Engineering a minibinder against a guanylate cyclase domain

The surface this binder covers combines an exposed helix, neighbouring strands and flanking loops, with hydrophobic side chains set among polar and charged ones. It belongs to a guanylate cyclase domain-containing protein from Chloroflexota. The binder is a helical miniprotein of 67 residues.

Target sequence: MGHLSPVSVLFADARGFTSLIHEHGPEEITPFIDEFFKRCYNIVINHDGIMDHFRGDAILGFFNVPIRHDDHVARAVAAAAEIQAAVPEINLSKGRPDLLKIGAGITTGMALTATVGSNTCTDYTGMGDVANIASRLQGVAKPGEILVSADVYDVVAGTMPGAEKRVLELKGIDEPYEAYVLP

Starting binder: MKEEIIEEYVKAIEKLNPEKAEEFKKVKNGSFEEIDEFMEEVRKTEDLELLSVLHKGISVLKYFKKQ

Predicted structure:
């Protein structure tokens, strides 16, 4: 049984993945995605985050669980920035300088964290609004963008001034949702 | 509870790679240094599913060791 804990959640996903597969075929695209996932695992682990690979073609990172880190919001932001920086390196290394494009979203808040157990645990998809909003922020992110909740930006604004405020309408949220695009 | 959770990771790792499951068993009662050394070897894992399960298991070991 899990309990409510403060967490930061990072979602990152390929823009237009279905179209890429359709246009180029899976044999050409799979090496880019495999390298992207490997880079993301290492980046998130280096920031003491937990990666989840059962979320299809999206990267889901959790920070501040199971081990607590007071700077977990900053860690999630740093990881996202490193992930976005890795994308052009992957593309260039495989001879396709603009092929893979990534959108990312970050939230922070209280989530019901299941005990980290077997890979058959599906509770990460049901961790409430924190994970769902991160997913929706990455979903509306343009290539190369990192969209963060206002709560995340409150933590990092001092070192990342000048972020673009973006007011969004998200499914399941009645009020306009205030997000920021990190520079 | 603690032992049951750790055993779930042993079983999950064993399904993917029995050799790595034996290595995980060896470090489960080890020092933080021994666990960290094991993690450095785990980072070299090519199989991303195995990497994920090993990393989650190692994180849980360190969490319980801090308790």
């Amino acid at each position: 049984m899990g309990h409510l804990s403060p967490v930061s959640v990072l979602f990152a996903d390929a823009r237009g993945f279905t179209s890429l597969i359709h246009e180029h075929g899976p044999e050409e695209i799979t090496p880019f995605i495999d390298e992207f996932f490997k880079r993301c695992y290492n980046i998130v682990i280096n920031h003491d985050g937990i990666m989840d690979h059962f979320r299809g073609d999206a990267i889901l990172g959790f920070f501040n669980v199971p081990i607590r880190h007071d700077d977990h919001v900053a860690r999630a932001v740093a990881a996202a920035a490193e992930i976005q920086a890795a994308v052009p390196e992957i593309n260039l290394s495989k001879g396709r300088p603009d092929l893979l494009k990534i959108g990312a979203g970050i939230t922070t808040g209280m989530a019901l964290t299941a005990t980290v157990g077997s890979n058959t645990c599906t509770d990460y998809t049901g961790m409430g609004d924190v994970a769902n909003i991160a997913s929706r922020l990455q979903g509306v992110a343009k290539p190369g963008e990192i969209l963060v909740s206002a709560d995340v930006y409150d933590v990092v604004a001092g070192t990342m001034p000048g972020a673009e405020k973006r007011v969004l309408e998200l499914k399941g949220i009645d009020e306009p949702y205030e997000a920021y695009v990190l520079p | 509870m603690k032992e049951e959770i750790i055993e779930e990771y042993v079983k999950a790792i064993e399904k993917l790679n029995p050799e790595k499951a034996e290595e995980f068993k060896k470090v489960k009662n080890g020092s933080f240094e021994e666990i960290d050394e094991f993690m450095e070897e785990v980072r070299k894992t090519e199989d991303l599913e195995l990497l994920s399960v090993l990393h989650k298991g190692i994180s849980v070991l360190k969490y319980f060791k801090k308790q």

All structures here are computed, and every outcome is a prediction from the modelled interface, not a measurement. Each mutant is made from, and compared with, the best design so far. Target residues are labelled as such; all others belong to the binder.

1. K44R + E49A + K56L reduces predicted binding. In the starting design, K56 on helix 4 rests against target I50, while K44 and E49 only graze target K38 and H53, respectively. Leucine might seem a good partner for isoleucine, but the mutant cannot be placed reliably on the target, so its new contacts are unknown.

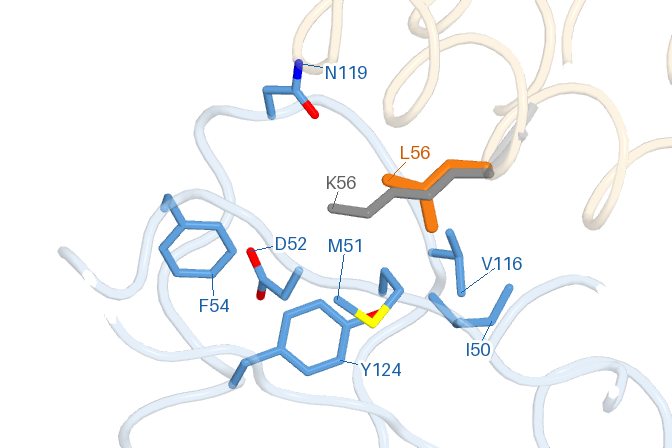
K56L, overlaid on the earlier pose near target I50 and D52, with the old side chain gray, the new one orange and target residues blue. Each close-up shows one of several predicted models, with close polar atoms joined by dashes; only those that persist from model to model count as bonds in the text.

2. With I5S + R43S, predicted binding is reduced, and the binder's position becomes uncertain. R43 on helix 3 normally lies against target I45 and hydrogen-bonds to target N46, while its backbone bonds to target K38. Serine is probably too short to replace that side chain, although the change at the marginal I5 may also contribute.

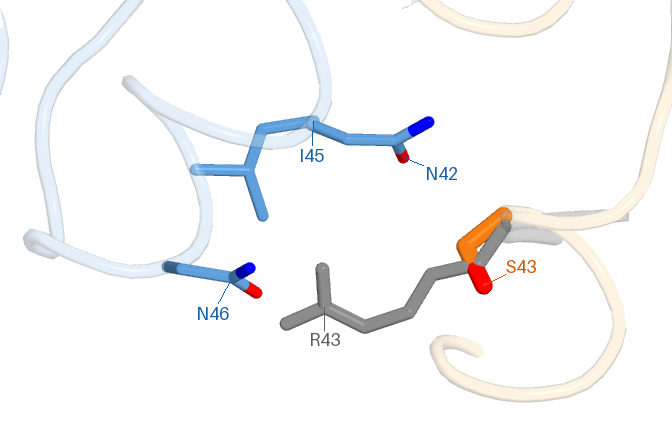
R43S, overlaid on the earlier pose beside target N42, I45 and N46.

3. Predicted binding falls for E8L + R43N + T45E. E8 only brushes target S118, but the backbones of R43 and loop residue T45 hydrogen-bond to target K38. Asparagine keeps polarity without arginine's reach, a possible cause that cannot be checked because no dependable complex emerges.

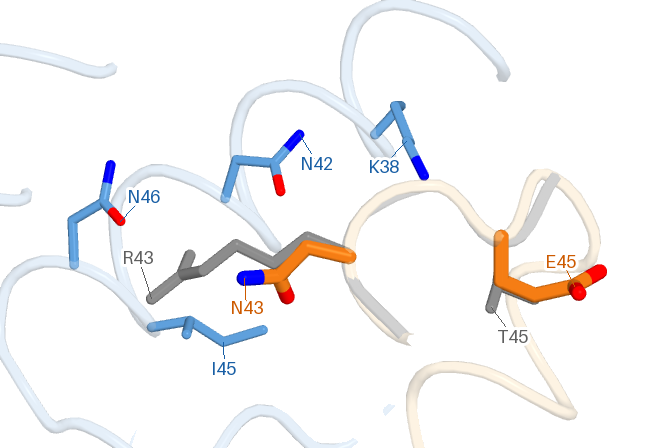
R43N + T45E, overlaid on the earlier pose near target K38, N42 and N46.

4. E49Q + K56W lowers predicted binding and leaves the docking unresolved. Glutamine removes a charge near target H53, while tryptophan puts a rigid ring system where flexible lysine meets target I50. As in mutant 1, both positions lose their charge, so their effects cannot be separated.

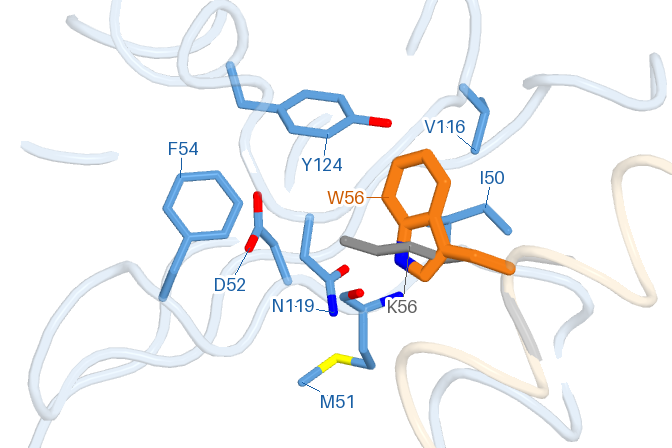
K56W, overlaid on the earlier pose among target I50, D52 and V116.

5. For Y9L + E49A, predicted binding is reduced. Y9 on helix 1 lies over target V116 and G117 and hydrogen-bonds to the latter's backbone. Leucine has neither ring nor hydroxyl, and alanine offers target H53 no polar partner. Either loss could explain why no clear binding mode appears.

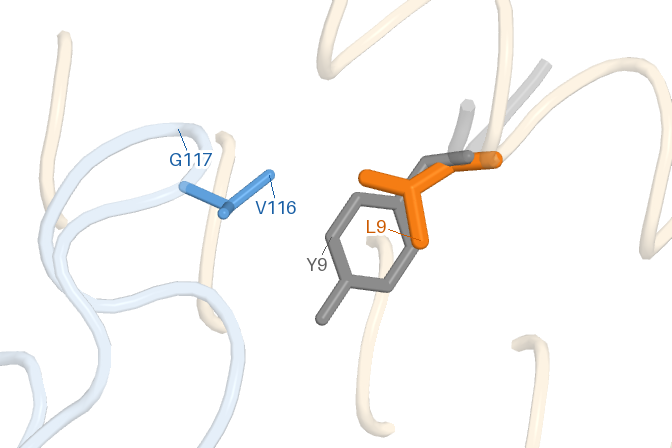
Y9L beside target V116 and G117.

6. Y9L + K62I + Y63R reduces predicted binding, with no trustworthy placement. Near the end of helix 4, Y63 sits against target I67, which K62 just reaches. Arginine brings charge to that hydrophobic contact, but the repeated Y9L is an equally plausible cause.

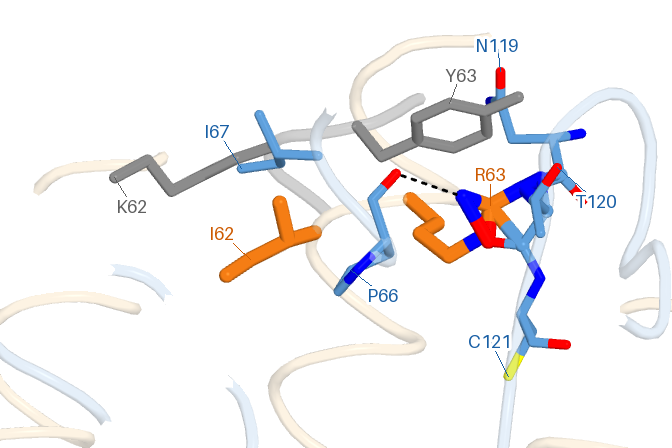
K62I + Y63R near target P66, I67 and C121.

7. Predicted binding drops with T45I + E49A + L51F. L51 on helix 4 packs against target Y41, and a larger phenylalanine may crowd that ring. This remains an inference, since the mutant has no reliable bound structure and also alters the residues near target K38 and H53.

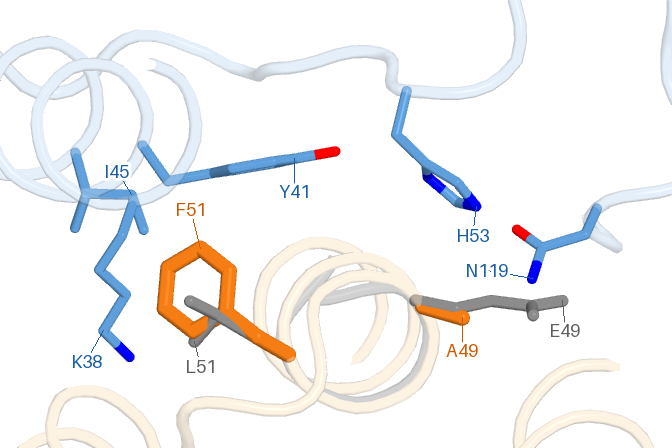
E49A + L51F, overlaid on the earlier pose near target Y41 and H53.

8. M1P + I5V improves predicted binding. Position 1 makes no lasting contact before or after. On helix 1, I5 skims target T115 and V116, whereas V5 skims only the latter. These contacts do not explain the gain. Both edits are carried forward.

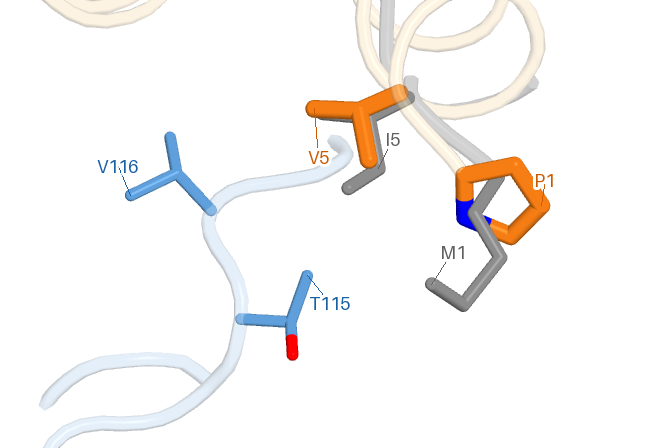
M1P + I5V with target T115 and V116.

9. Adding E8P + E49V + K62A reduces predicted binding and makes the pose uncertain. In the best design so far, E49 leans on target H53, E8 grazes target G117 and S118, and K62 grazes target I67. Proline lacks the backbone NH that a helix uses for hydrogen bonding and may distort helix 1, while valine removes the acid beside the histidine.

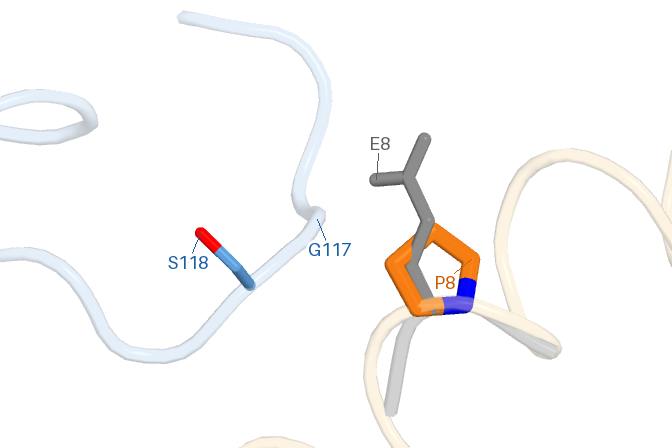
E8P, overlaid on the earlier pose beside target G117 and S118.

10. Predicted binding is improved by Y9F + A12E + S59Q. F9 gives up tyrosine's hydrogen bond to target G117 but packs against target G117 and S118, so the hydroxyl appears dispensable here. On helix 4, the longer Q59 keeps serine's contact with target P66 and extends to target I50. E12 loses alanine's faint touch on target N119. Broader packing is a plausible reason for the gain, and all three edits are kept.

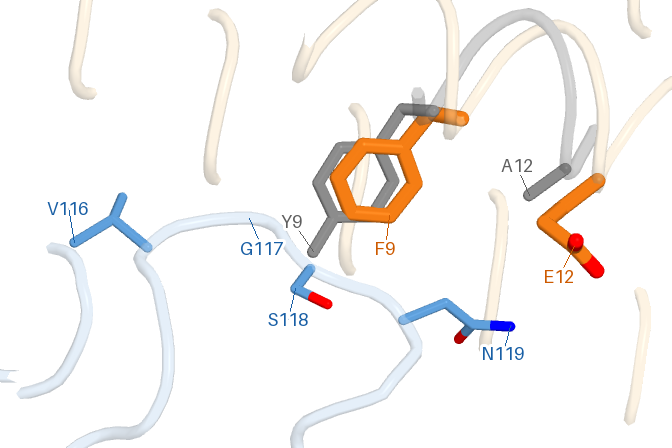
Y9F + A12E beside target G117, S118 and N119.

11. F9Q + R43F + K56D greatly reduces predicted binding, and no credible complex results. The edits remove the ring lying on target G117 and S118, the arginine bonded to target N46, and the lysine that now both touches target I50 and forms a salt bridge with target D52. Aspartate at position 56 would probably be repelled by that acid.

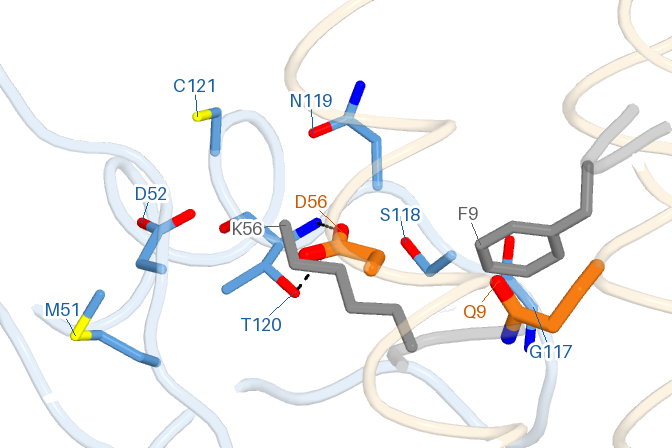
F9Q + K56D near target D52, G117 and S118.

12. With S52G + V53L + H55F, all on helix 4, predicted binding is greatly improved. H55 lies against target I45 and I50, whereas F55 covers target Y41, N42 and I45, a largely nonpolar helix face suited to a phenyl ring. S52 packs against target Y41 and bonds to the backbone of target M51; G52 merely grazes the tyrosine. L53 just reaches target S118, where valine has no stable contact. Elsewhere, M39 leaves target I45, but Q59 meets it, R43 bonds to target N42, and L48 reaches target D34. The smaller residue at 52 and larger ring at 55 may together let the helix settle differently. The whole set is carried forward.

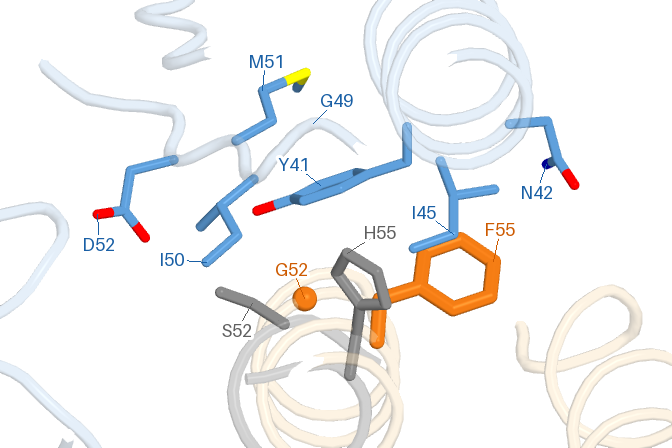
S52G + H55F among target Y41, N42, I45 and M51.

13. T45V + E49D improves predicted binding. Position 45 brushes target K38 both before and after. E49 makes only glancing contact with target H53, but D49 hydrogen-bonds to it, suggesting that the shorter acid positions its carboxylate better. L48 loses its packing against target Y41. Neither edit is tested alone, and both are retained.

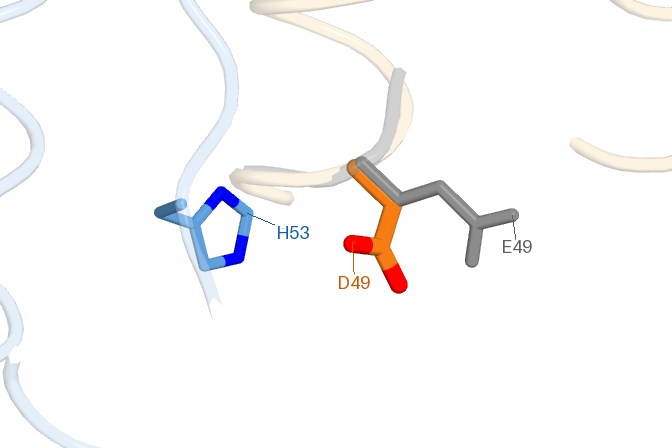
E49D beside target H53.

14. Predicted binding falls sharply for F9M + F55R, which has no well-defined placement. Methionine replaces the ring against target S118, and arginine replaces the ring across target Y41, N42 and I45. Burying a charge on that helix face is likely to be costly, though either edit could contribute.

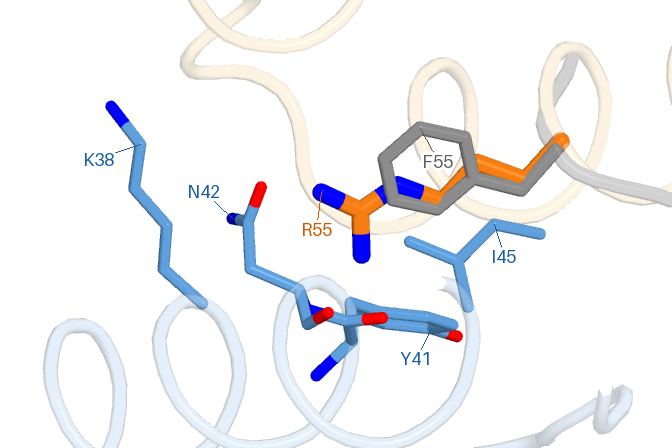
F55R, overlaid on the earlier pose near target Y41, N42 and I45.

15. K44D + L48W strongly reduces predicted binding. K44 scarcely meets target K38, whereas L48, at the start of helix 4, nestles among target D34, F37 and K38. Tryptophan may be too bulky for that space, but the mutant's modelled position is too uncertain to show this.

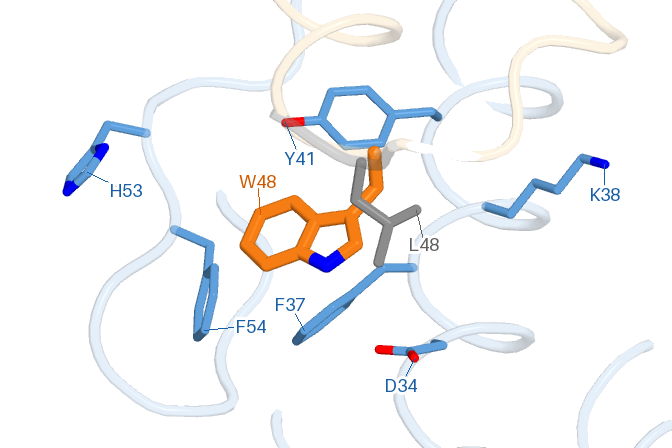
L48W among target D34, F37, K38 and Y41.

16. For F9E + K44M + Y63F, predicted binding is greatly reduced. Beforehand, F9 lies on target S118, Y63 lies on target P66, and K44 grazes target K38. None of the replacements holds a steady contact. The bond from D49 to target H53 and the salt bridge from K56 to target D52 also disappear, suggesting a disturbance well beyond the edited sites.

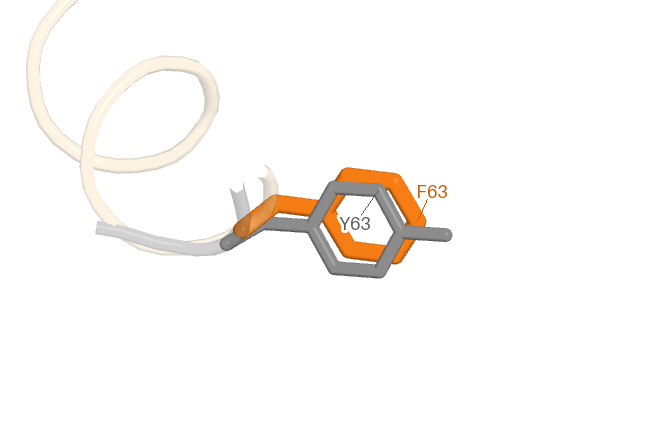
Y63F, with the old binder overlaid on the new pose and no target residue close enough to draw.

17. F9L + E46S + L48P brings a large reduction in predicted binding. L9 loses the contact with target S118, and S46 loses the salt bridge that loop residue E46 makes with target K38. Leucine's close packing at position 48 gives way to light touches on target D34, F37 and Y41. New contacts from L51 to target K38 and from Q59 to the backbone of target G49 evidently do not compensate.

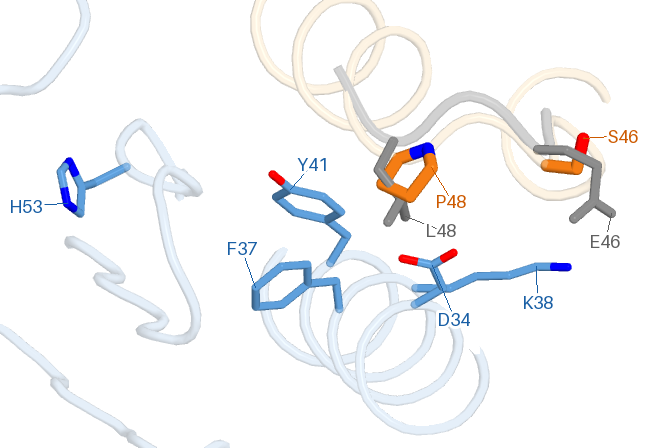
E46S + L48P near target D34, F37 and K38.

18. Predicted binding is much reduced with F9V + E46M + L48F, and no reliable pose remains. Valine removes the ring at target S118, methionine cannot form a salt bridge with target K38, and phenylalanine may fit poorly in leucine's place beside target D34 and F37. Any of these could be responsible.

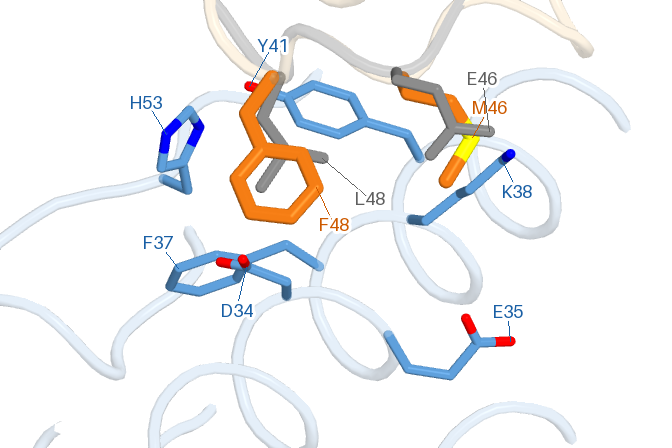
E46M + L48F, overlaid on the earlier pose near target D34, F37 and K38.

The best design overall is mutant 13, which carries M1P + I5V + Y9F + A12E + T45V + E49D + S52G + V53L + H55F + S59Q. Its predicted binding is greatly improved over the start, and its interface is modelled with confidence.

Final binder: PKEEVIEEFVKEIEKLNPEKAEEFKKVKNGSFEEIDEFMEEVRKVEDLDLLGLLFKGIQVLKYFKKQ

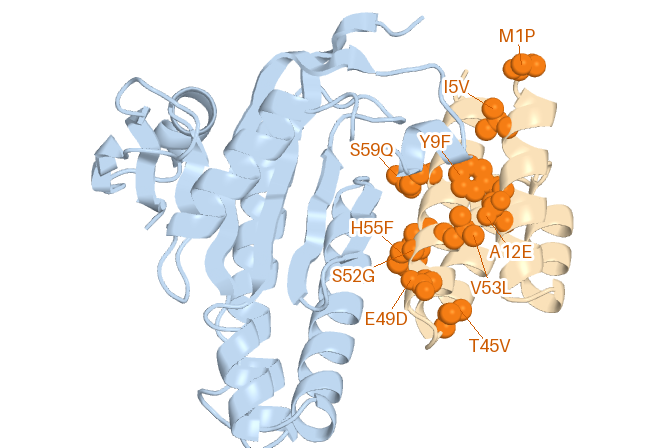
The final complex, with the target pale blue, the binder pale orange and side chains that differ from the start as orange spheres.

Because every mutant combines edits, the target's preferences at single positions are inferences. The predictions favor an interface built mainly on helix 4, with hydrophobic side chains facing the target's helix: L48 at target F37, L51 at target Y41, and F55 across target Y41, N42 and I45, accompanied by a small G52. Farther along, Q59 spans target I45, I50 and P66 and bonds to the backbone of target D48, while V60, K62 and Y63 meet target V116, I67 and P66, respectively. Helix 1 adds V5 against target V116 and G117, with E8 and an aromatic F9 at target S118.

Around this packing, the predictions favor matched polar partners: a long R43 for target N42 and N46, an acidic E46 for target K38, a short acidic D49 for target H53, and a basic K56 for target D52. They disfavor combinations that remove these charges, replace the ring at position 9 with a nonaromatic side chain, put arginine at 55 or proline at 8, or exchange L48 for proline or a bulky aromatic residue.